Q: The site on this sigma factor includes a tyrosine near the end of the chain. How does a 70-residue minibinder meet it?

The target sequence: MSNIESLEKFLKDYSCIDCKIRNLELEIEEFESTLITGVDTSREAISKTYKISSTVEDSTIRKEKLEKELNHLRFMKKKMDNVQSCLNEKEKTLLNIFMGISCNSGAAIKYNVTEQTICTWKRKLLIKISNLVYFKESLKIS

The starting binder: SDEDDLINFLAFAYDMAPGEYDSPRDFARSFFSNPDDREFFADVLEDMSDEEIEELIDEFVDFIEELENN

Predicted starting complex, target first:
């Protein structure tokens, strides 16, 4: 599968990014709640201290991994939400095609152009989005 | 510039494929070796030598490492 196809697959799944973020948030919260519940038992302090220390170490590693993924999804959502605020109505229609909400033929009819023109506009949109998300520091003064 | 557009696009595509590549260099080499990926920027790449493409890959890798280090 080409990297262009992988990018398009991600954009199609982007329509679900809020759900993915919420599910990760709940997973971290449930993990923390389960750890706390498992720790707070009475009366066997020395044995529980040893067990608690091992469990906390494992939990910290797993929690950090989940938090890294959550931070990545949150950052990608912020980037894409900002991009959408910069797009005009035609560009939003094209983005909806990438997200699987609409299709090339529908857009071609709406704008009275060929599907090949829609494909050209979609390519230009991806380049615009990438420029809105990333700004190469070494921009030339010329 | 067309080259800056390409670097920004590589960064965008790389960021959207987390965990699929061991390094940004591996991603860039995959991109430039795939005919479908190269066609996306065919007009820019037609005029570039292999050496120029390697320099662009180096710039892309440096850019990603800078972003990751903040």
């Amino acid at each position: 599968m080409s990297n262009i196809e992988s990018l398009e697959k991600f954009l199609k799944d982007y329509s679900c990014i809020d759900c993915k973020i919420r599910n990760l948030e709940l997973e971290i919260e449930e993990f923390e709640s389960t750890l706390i519940t498992g720790v707070d038992t009475s009366r066997e302090a020395i044995s529980k201290t040893y067990k608690i220390s091992s469990t906390v170490e494992d939990s910290t590693i797993r929690k950090e991994k989940l938090e890294k993924e959550l931070n990545h999804l949150r950052f990608m959502k912020k980037k894409m939400d900002n991009v959408q605020s910069c797009l005009n109505e035609k560009e939003k229609t094209l983005l909806n095609i990438f997200m699987g909400i609409s299709c090339n033929s529908g857009a071609a009819i709406k704008y009275n152009v060929t599907e090949q023109t829609i494909c050209t506009w979609k390519r230009k949109l991806l380049i615009k989005i990438s420029n809105l998300v990333y700004f190469k520091e070494s921009l030339k003064i010329s | 510039s067309d080259e800056d557009d390409l670097i920004n696009f590589l960064a965008f595509a790389y960021d959207m494929a987390p965990g699929e590549y061991d390094s940004p260099r591996d991603f860039a080499r995959s991109f430039f070796s795939n005919p479908d990926d190269r066609e996306f920027f065919a007009d820019v790449l037609e005029d570039m030598s292999d050496e120029e493409i390697e320099e662009l890959i180096d710039e892309f890798v440096d850019f990603i490492e800078e972003l990751e280090n903040n």

A: Target Tyr134 lies against the binder's first and fourth helices. The site also takes in the target's Asn3, Ile4, Leu7 and Phe10, and helical stretches around Met76 and Ser130. All structures and outcomes here are model predictions, untested by experiment.

Q: Binder Ala17, in a loop, has no steady target contact. Is binding enhanced by Ala17 to Met?

A: Yes, enhanced in the prediction, and this mutant becomes the parent, the best design so far. Met17 reaches target Ser6, Leu7 and Phe10, while binder Ala13 gains contact with Leu7. The long, flexible side chain probably covers greasy surface that alanine cannot reach.

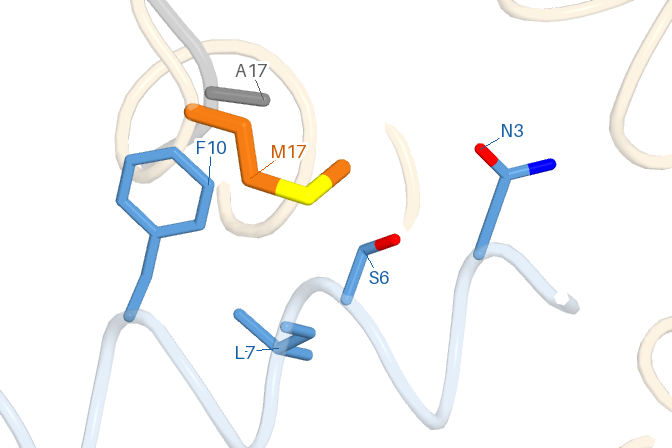
Ala17 to Met near target Ser6, Leu7 and Phe10, with the old side chain gray, the new one orange and target residues blue. Each close-up shows one of several predicted models, with close polar atoms joined by dashes; the text counts only contacts that most of the models share.

Q: Phe27, in the binder's second helix, rests against target Asn3. Up, down or flat: binding after Phe27 to Trp?

A: Predicted to go sharply down. Trp27 hydrogen-bonds to Asn3, but binder Tyr21 loses its own bond to that residue, and binder Glu20 leaves target Phe10. The larger ring may displace the neighboring loop.

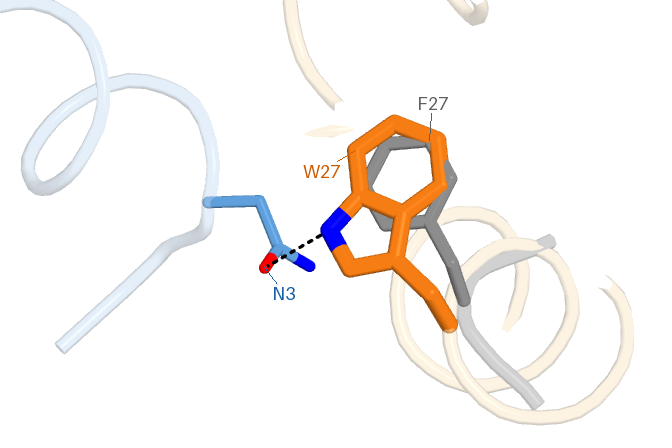
Phe27 to Trp beside target Asn3.

Q: Phe40, in the binder's third helix, touches target Ile4, Arg123 and Leu126, with a backbone hydrogen bond to Arg123. Does Phe40 to Tyr make a better binder?

A: No, it's predicted to be no different, so the parent stays. Tyr40 keeps Ile4 and Arg123 but loses the Leu126 contact and the hydrogen bond. Retaining an aromatic ring may be enough here.

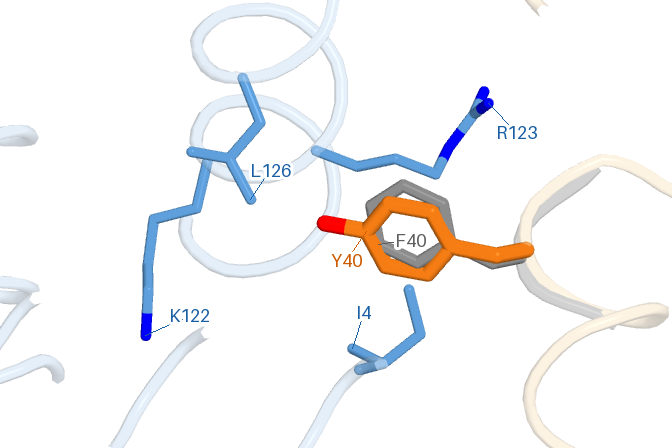
Phe40 to Tyr among target Ile4, Arg123 and Leu126.

Q: Binder Phe12 sits among target Leu7, Met80, Ile129, Ser130 and Tyr134, and binder Glu20 touches target Phe10. Tell me whether Phe12 to Leu with Glu20 to Tyr leaves binding better or worse.

A: Far worse, by prediction. Leu12 keeps only Ser130 and Tyr134, Tyr20 still touches Phe10, and binder Ala13 and Met17 lose Leu7. An underfilled hydrophobic pocket is a plausible cause, though neither substitution is tried alone.

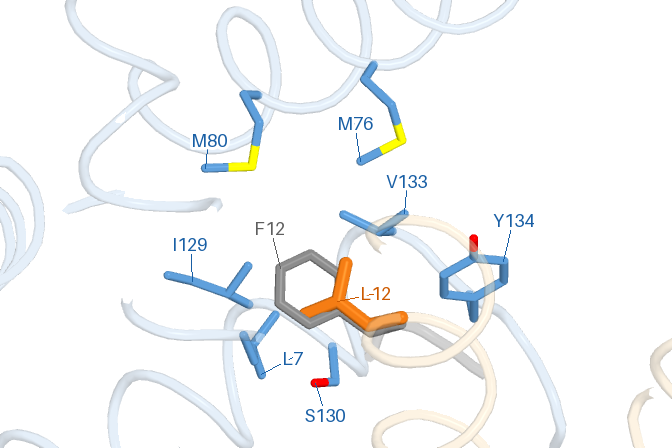
Phe12 to Leu near target Leu7, Met80, Ile129, Ser130 and Tyr134.

Q: Binder Met17 covers target Ser6, Leu7 and Phe10. Relative to the parent, is the Met17 to Leu mutant tighter or looser?

A: Looser, as modelled. Leu17 touches only Ser6, and binder Ala13, Met16 and Glu20 lose target Leu7, Leu11 and Phe10, respectively. Leucine is hydrophobic too, but its shorter, branched shape seems to fit less well.

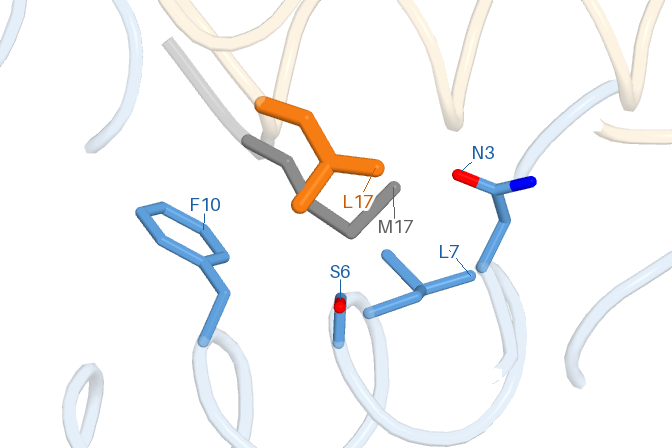
Met17 to Leu near target Ser6, Leu7 and Phe10.

Q: Binder Phe27 contacts target Asn3, and Leu67, in the binder's fourth helix, contacts target Tyr134. How does Phe27 to Gly with Leu67 to Ala change affinity?

A: It probably lowers it a great deal. Gly27 only grazes Asn3, and Ala67 has no lasting target contact. Both substitutions strip away packing, and glycine can destabilize a helix, but their shares of the loss cannot be separated.

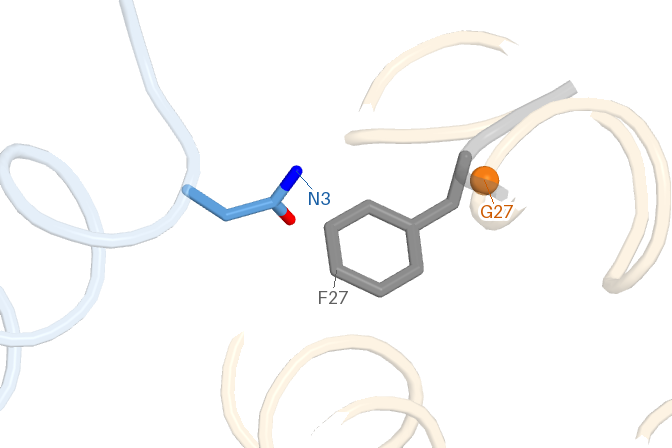
Phe27 to Gly beside target Asn3.

Q: In the binder's first helix, Asn8 lies against target Ser130, Asn131 and Tyr134 and hydrogen-bonds to Asn131, while Ala13 touches target Leu7. Is binding enhanced by Asn8 to Tyr with Ala13 to Trp?

A: No, it is predicted to be greatly diminished. The mutant has no reliable placement on the target, so its contacts cannot be interpreted. Either large ring might crowd the interface.

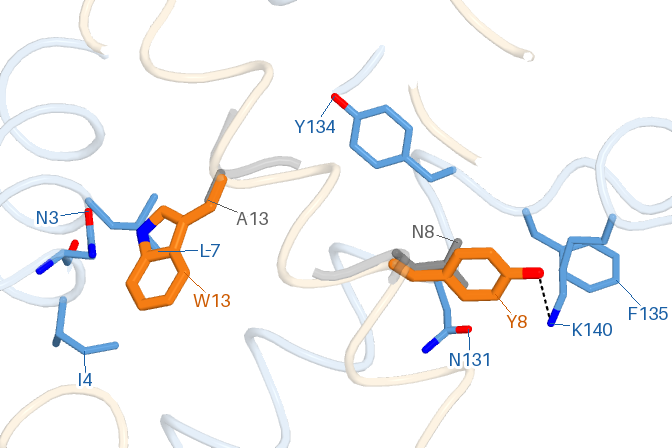
Asn8 to Tyr and Ala13 to Trp, with target Leu7, Asn131 and Tyr134.

Q: Binder Asp4 only brushes target Asn131, to which binder Asn8 hydrogen-bonds. Up, down or flat: binding after Asp4 to Asn with Asn8 to His?

A: Up, in the prediction, and this mutant becomes the parent. Asn4 stays marginal, while His8 keeps the hydrogen bond and the contacts with target Ser130, Asn131 and Tyr134. Binder Ala11 gains a backbone hydrogen bond to Tyr134, though binder Phe12 and Asp15 lose touch with it. Histidine offers a ring that remains polar, and Asn4 removes a negative charge; either or both could help.

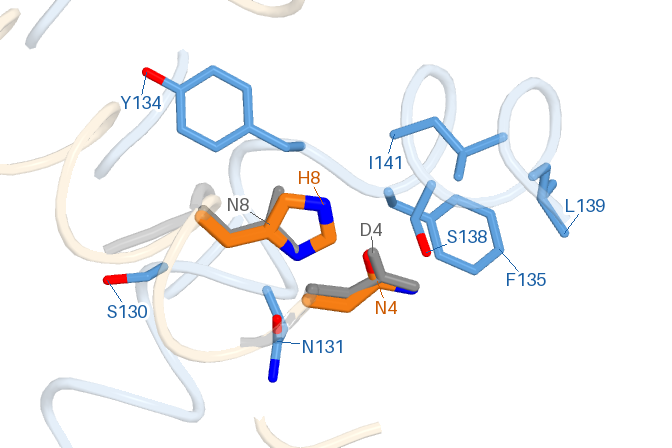
Asp4 to Asn and Asn8 to His near target Ser130, Asn131 and Tyr134.

Q: In this parent, binder Phe40 touches target Ile4 and Arg123, with a backbone hydrogen bond to the latter. Does Phe40 to Tyr make a better binder here?

A: No, the prediction is again no different. Tyr40 keeps both contacts without the hydrogen bond, suggesting that the added hydroxyl is tolerated but offers no net benefit.

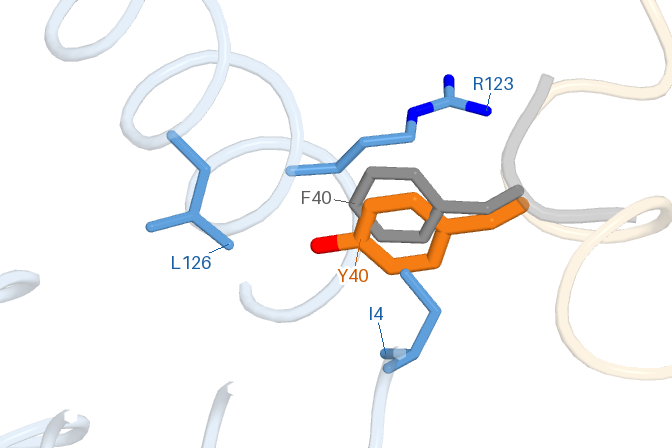
Phe40 to Tyr near target Ile4, Arg123 and Leu126.

Q: Met16, at the end of the binder's first helix, lies against target Leu7, Leu11 and Met76. Tell me whether Met16 to Phe leaves binding better or worse.

A: Worse, as computed. Phe16 keeps those partners and adds target Phe10 and Met80, while binder His8 packs less against target Asn131. The contacts do not readily explain the loss, and touching more residues need not mean fitting better.

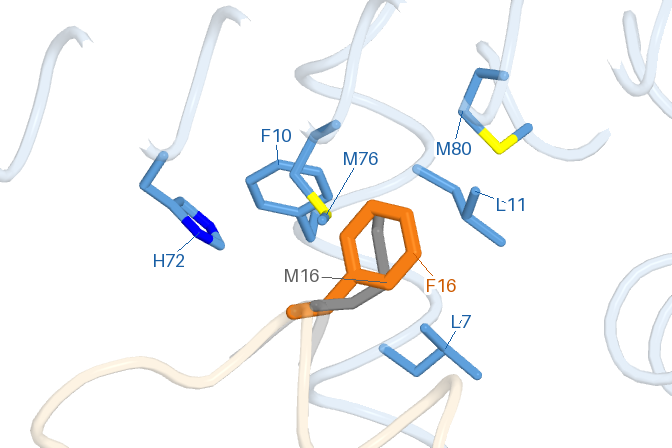
Met16 to Phe among target Leu7, Phe10, Leu11, Met76 and Met80.

Q: Binder Tyr21, in the loop, hydrogen-bonds to target Asn3. Is a mutant combining Tyr21 to Phe with Met16 to Phe tighter or looser than the parent?

A: Looser, in the model. Phe16 makes the same broad contacts, and Phe21, lacking the hydroxyl, hardly meets Asn3. Since Phe16 alone is also unfavorable, the cost of the lost hydrogen bond remains unclear.

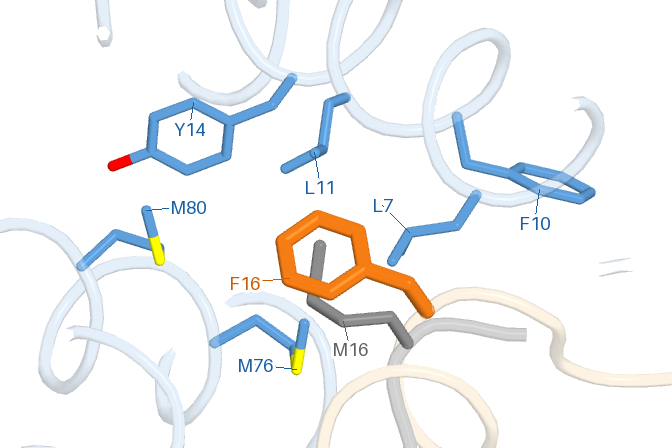
Met16 to Phe near target Leu7, Phe10, Leu11, Tyr14, Met76 and Met80.

Q: Asp15, in the binder's first helix, forms a salt bridge with target Lys79. How does Asp15 to Tyr change affinity?

A: It probably lowers it steeply. Tyr15 rests on target Tyr134 and makes a backbone hydrogen bond to target His72, but the salt bridge is gone. A bulky neutral ring seems a poor replacement for a carboxylate facing lysine.

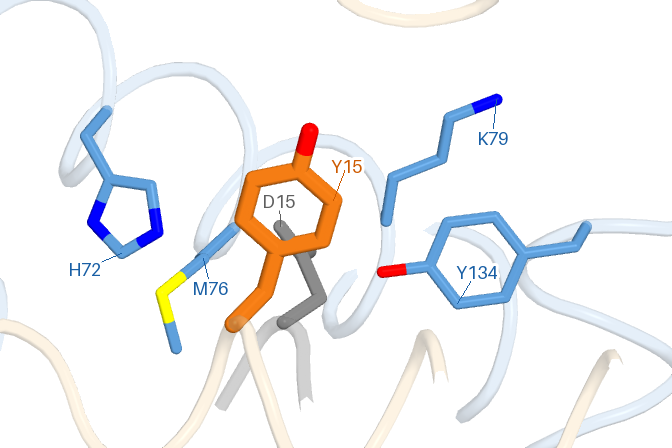
Asp15 to Tyr near target His72, Lys79 and Tyr134.

Q: Binder Ala13 touches target Leu7, as does binder Met16. Is binding enhanced by Ala13 to Met with Met16 to Phe?

A: No, the prediction has it diminished. Met13 extends to target Asn3 and Ile4, and Phe16 again adds Phe10 and Met80, but binder Met17 loses Leu7. The area may be crowded, although Phe16 could account for the decline by itself.

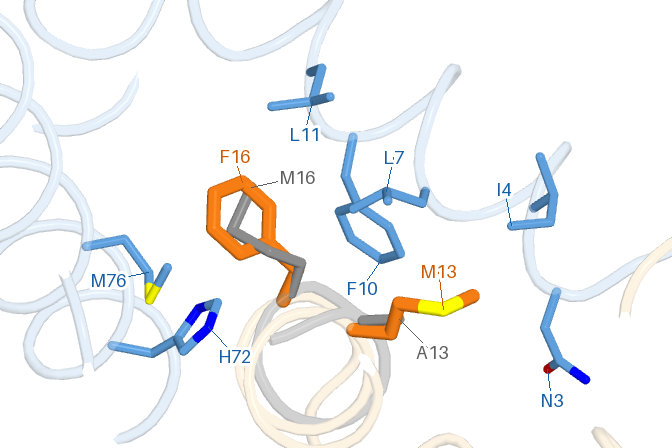
Ala13 to Met and Met16 to Phe near target Asn3, Ile4, Leu7, Phe10 and Met76.

Q: Binder Phe40 sits against target Ile4 and Arg123. Up, down or flat: binding after Phe40 to Ile?

A: Down, as predicted. Ile40 touches both but loses the backbone hydrogen bond to Arg123. Tyrosine loses that bond without penalty, so shape is the likelier reason: a flat ring may suit this surface better than a short, branched side chain.

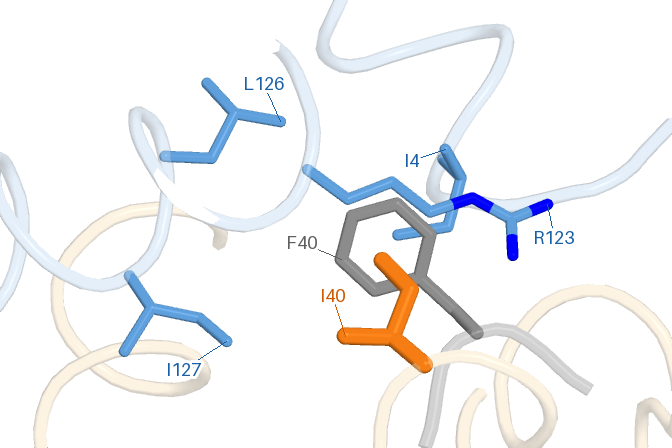
Phe40 to Ile among target Ile4, Arg123, Leu126 and Ile127.

Q: Asp36, in the binder's third helix, just skims target Ser2. Does Asp36 to Lys make a better binder?

A: No, it's expected to be no different, and the parent stays. Lys36 contacts Ser2 and forms a salt bridge with target Glu5. At the edge of an interface, water probably competes well enough that such a pair adds little.

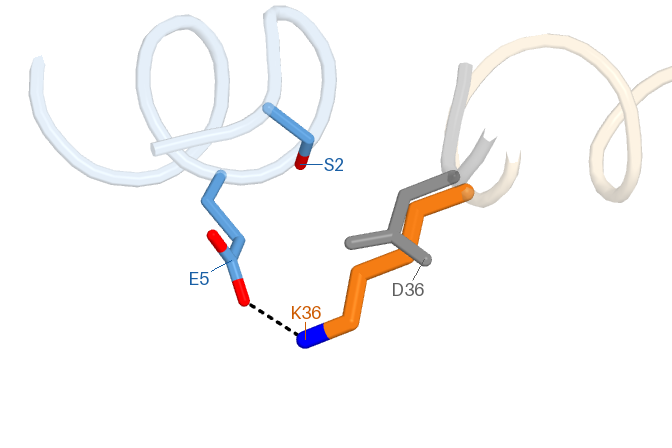
Asp36 to Lys near target Ser2 and Glu5.

Q: Asn70, at the binder's C-terminus, makes no persistent target contact. Tell me whether Asn70 to Leu leaves binding better or worse.

A: Neither; predicted binding looks about equal. Leu70 also finds no steady partner, so its hydrophobic side chain presumably has nothing on the target to cover.

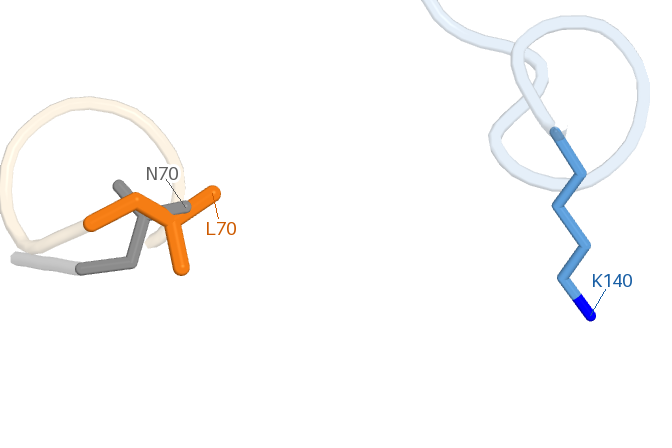
Asn70 to Leu, shown with target Lys140.

Q: Binder Met16 touches target Leu7, Leu11 and Met76, and binder Phe40 touches target Ile4 and Arg123. Is Met16 to Phe with Phe40 to Tyr tighter or looser than the parent?

A: Neither; computed affinity roughly matches the parent, which stays. Phe16 adds target Phe10, Tyr14 and Met80, and Tyr40 keeps its packing partners. The contacts do not explain why this pair avoids the loss seen with Phe16 alone, so that penalty may depend on context.

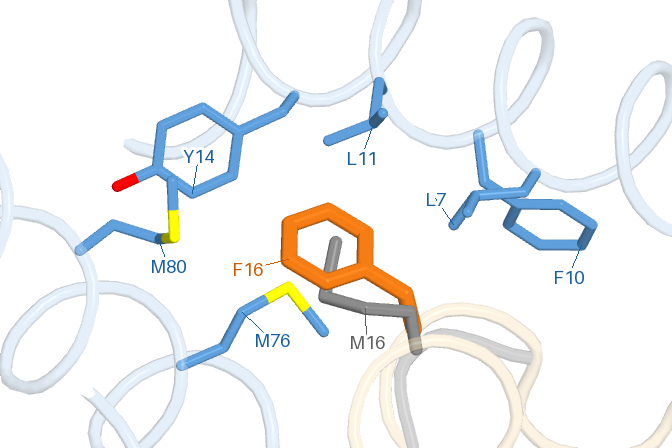
Met16 to Phe among target Leu7, Phe10, Leu11, Tyr14, Met76 and Met80.

Q: Binder Met17 still spans target Ser6, Leu7 and Phe10. How does Met17 to Leu change affinity in the present parent?

A: It probably lowers it. Leu17 holds Ser6 and Phe10 this time but again misses Leu7, and the same contacts of binder Ala13, Met16 and Glu20 disappear. Methionine's reach appears to help seat this whole stretch.

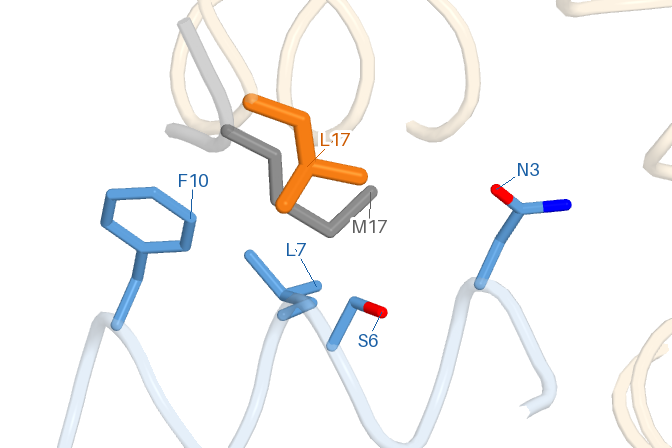
Met17 to Leu beside target Ser6, Leu7 and Phe10.

Q: Binder His8 lies against target Ser130, Asn131 and Tyr134 and hydrogen-bonds to Asn131. Is binding enhanced by His8 to Ile?

A: No, it is heavily diminished in the prediction. Ile8 keeps those neighbors and adds target Ser138 and Ile141, but its side chain cannot hydrogen-bond. Asparagine and histidine both bond to Asn131, which suggests that this spot needs a polar group of suitable size.

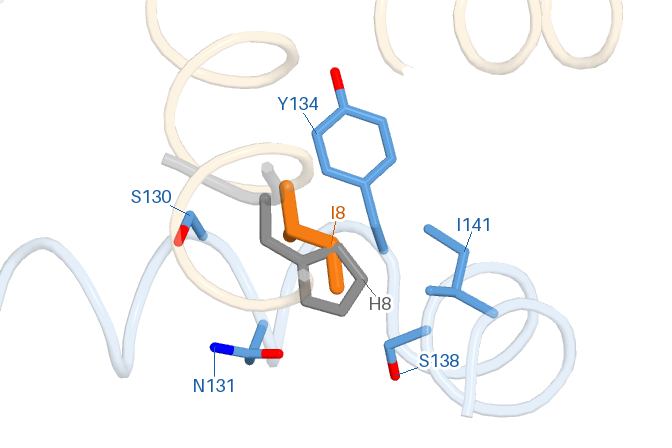
His8 to Ile near target Ser130, Asn131, Tyr134, Ser138 and Ile141.

Q: Which design is best overall?

A: The one carrying Asp4 to Asn, Asn8 to His and Ala17 to Met. It is predicted to bind far better than the start, with a confidently modelled interface.

Its sequence: SDENDLIHFLAFAYDMMPGEYDSPRDFARSFFSNPDDREFFADVLEDMSDEEIEELIDEFVDFIEELENN

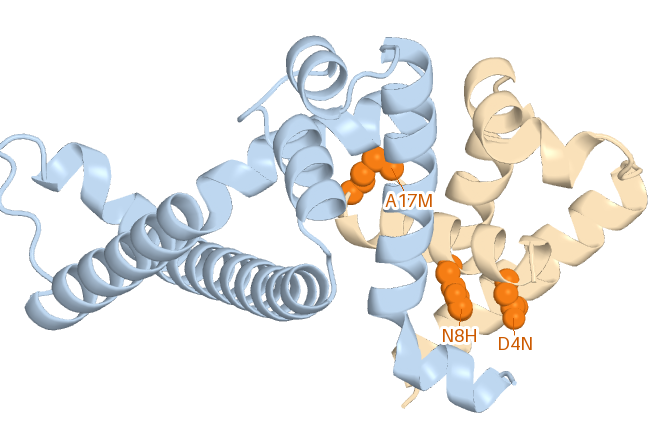
The final complex, with the target pale blue, the binder pale orange and the side chains that differ from the start as orange spheres.

Q: What does this target want from a binder?

A: The predictions favor hydrophobic cover around target Leu7, Phe10 and Met80, supplied by long, flexible methionines at binder positions 16 and 17 and, less certainly, phenylalanine at 12. Binder position 40 does best with an aromatic ring, phenylalanine or tyrosine, against target Ile4 and Arg123.

They also favor specific polar partners: a hydrogen-bonding residue such as histidine at binder position 8 for target Asn131, and aspartate at 15 for target Lys79. Binder Tyr21, Phe27, Ser30 and Asp37 surround target Asn3, while binder Ala11, Phe63 and Leu67 meet target Tyr134, though of these only Phe27 is changed alone.

The predictions argue against trading those polar partners for greasy or bulky side chains, putting leucine at 17 or isoleucine at 40, and enlarging 27 to tryptophan. Phenylalanine at 16 brings no gain and usually a loss, and the peripheral substitutions at 36 and 70 make little difference.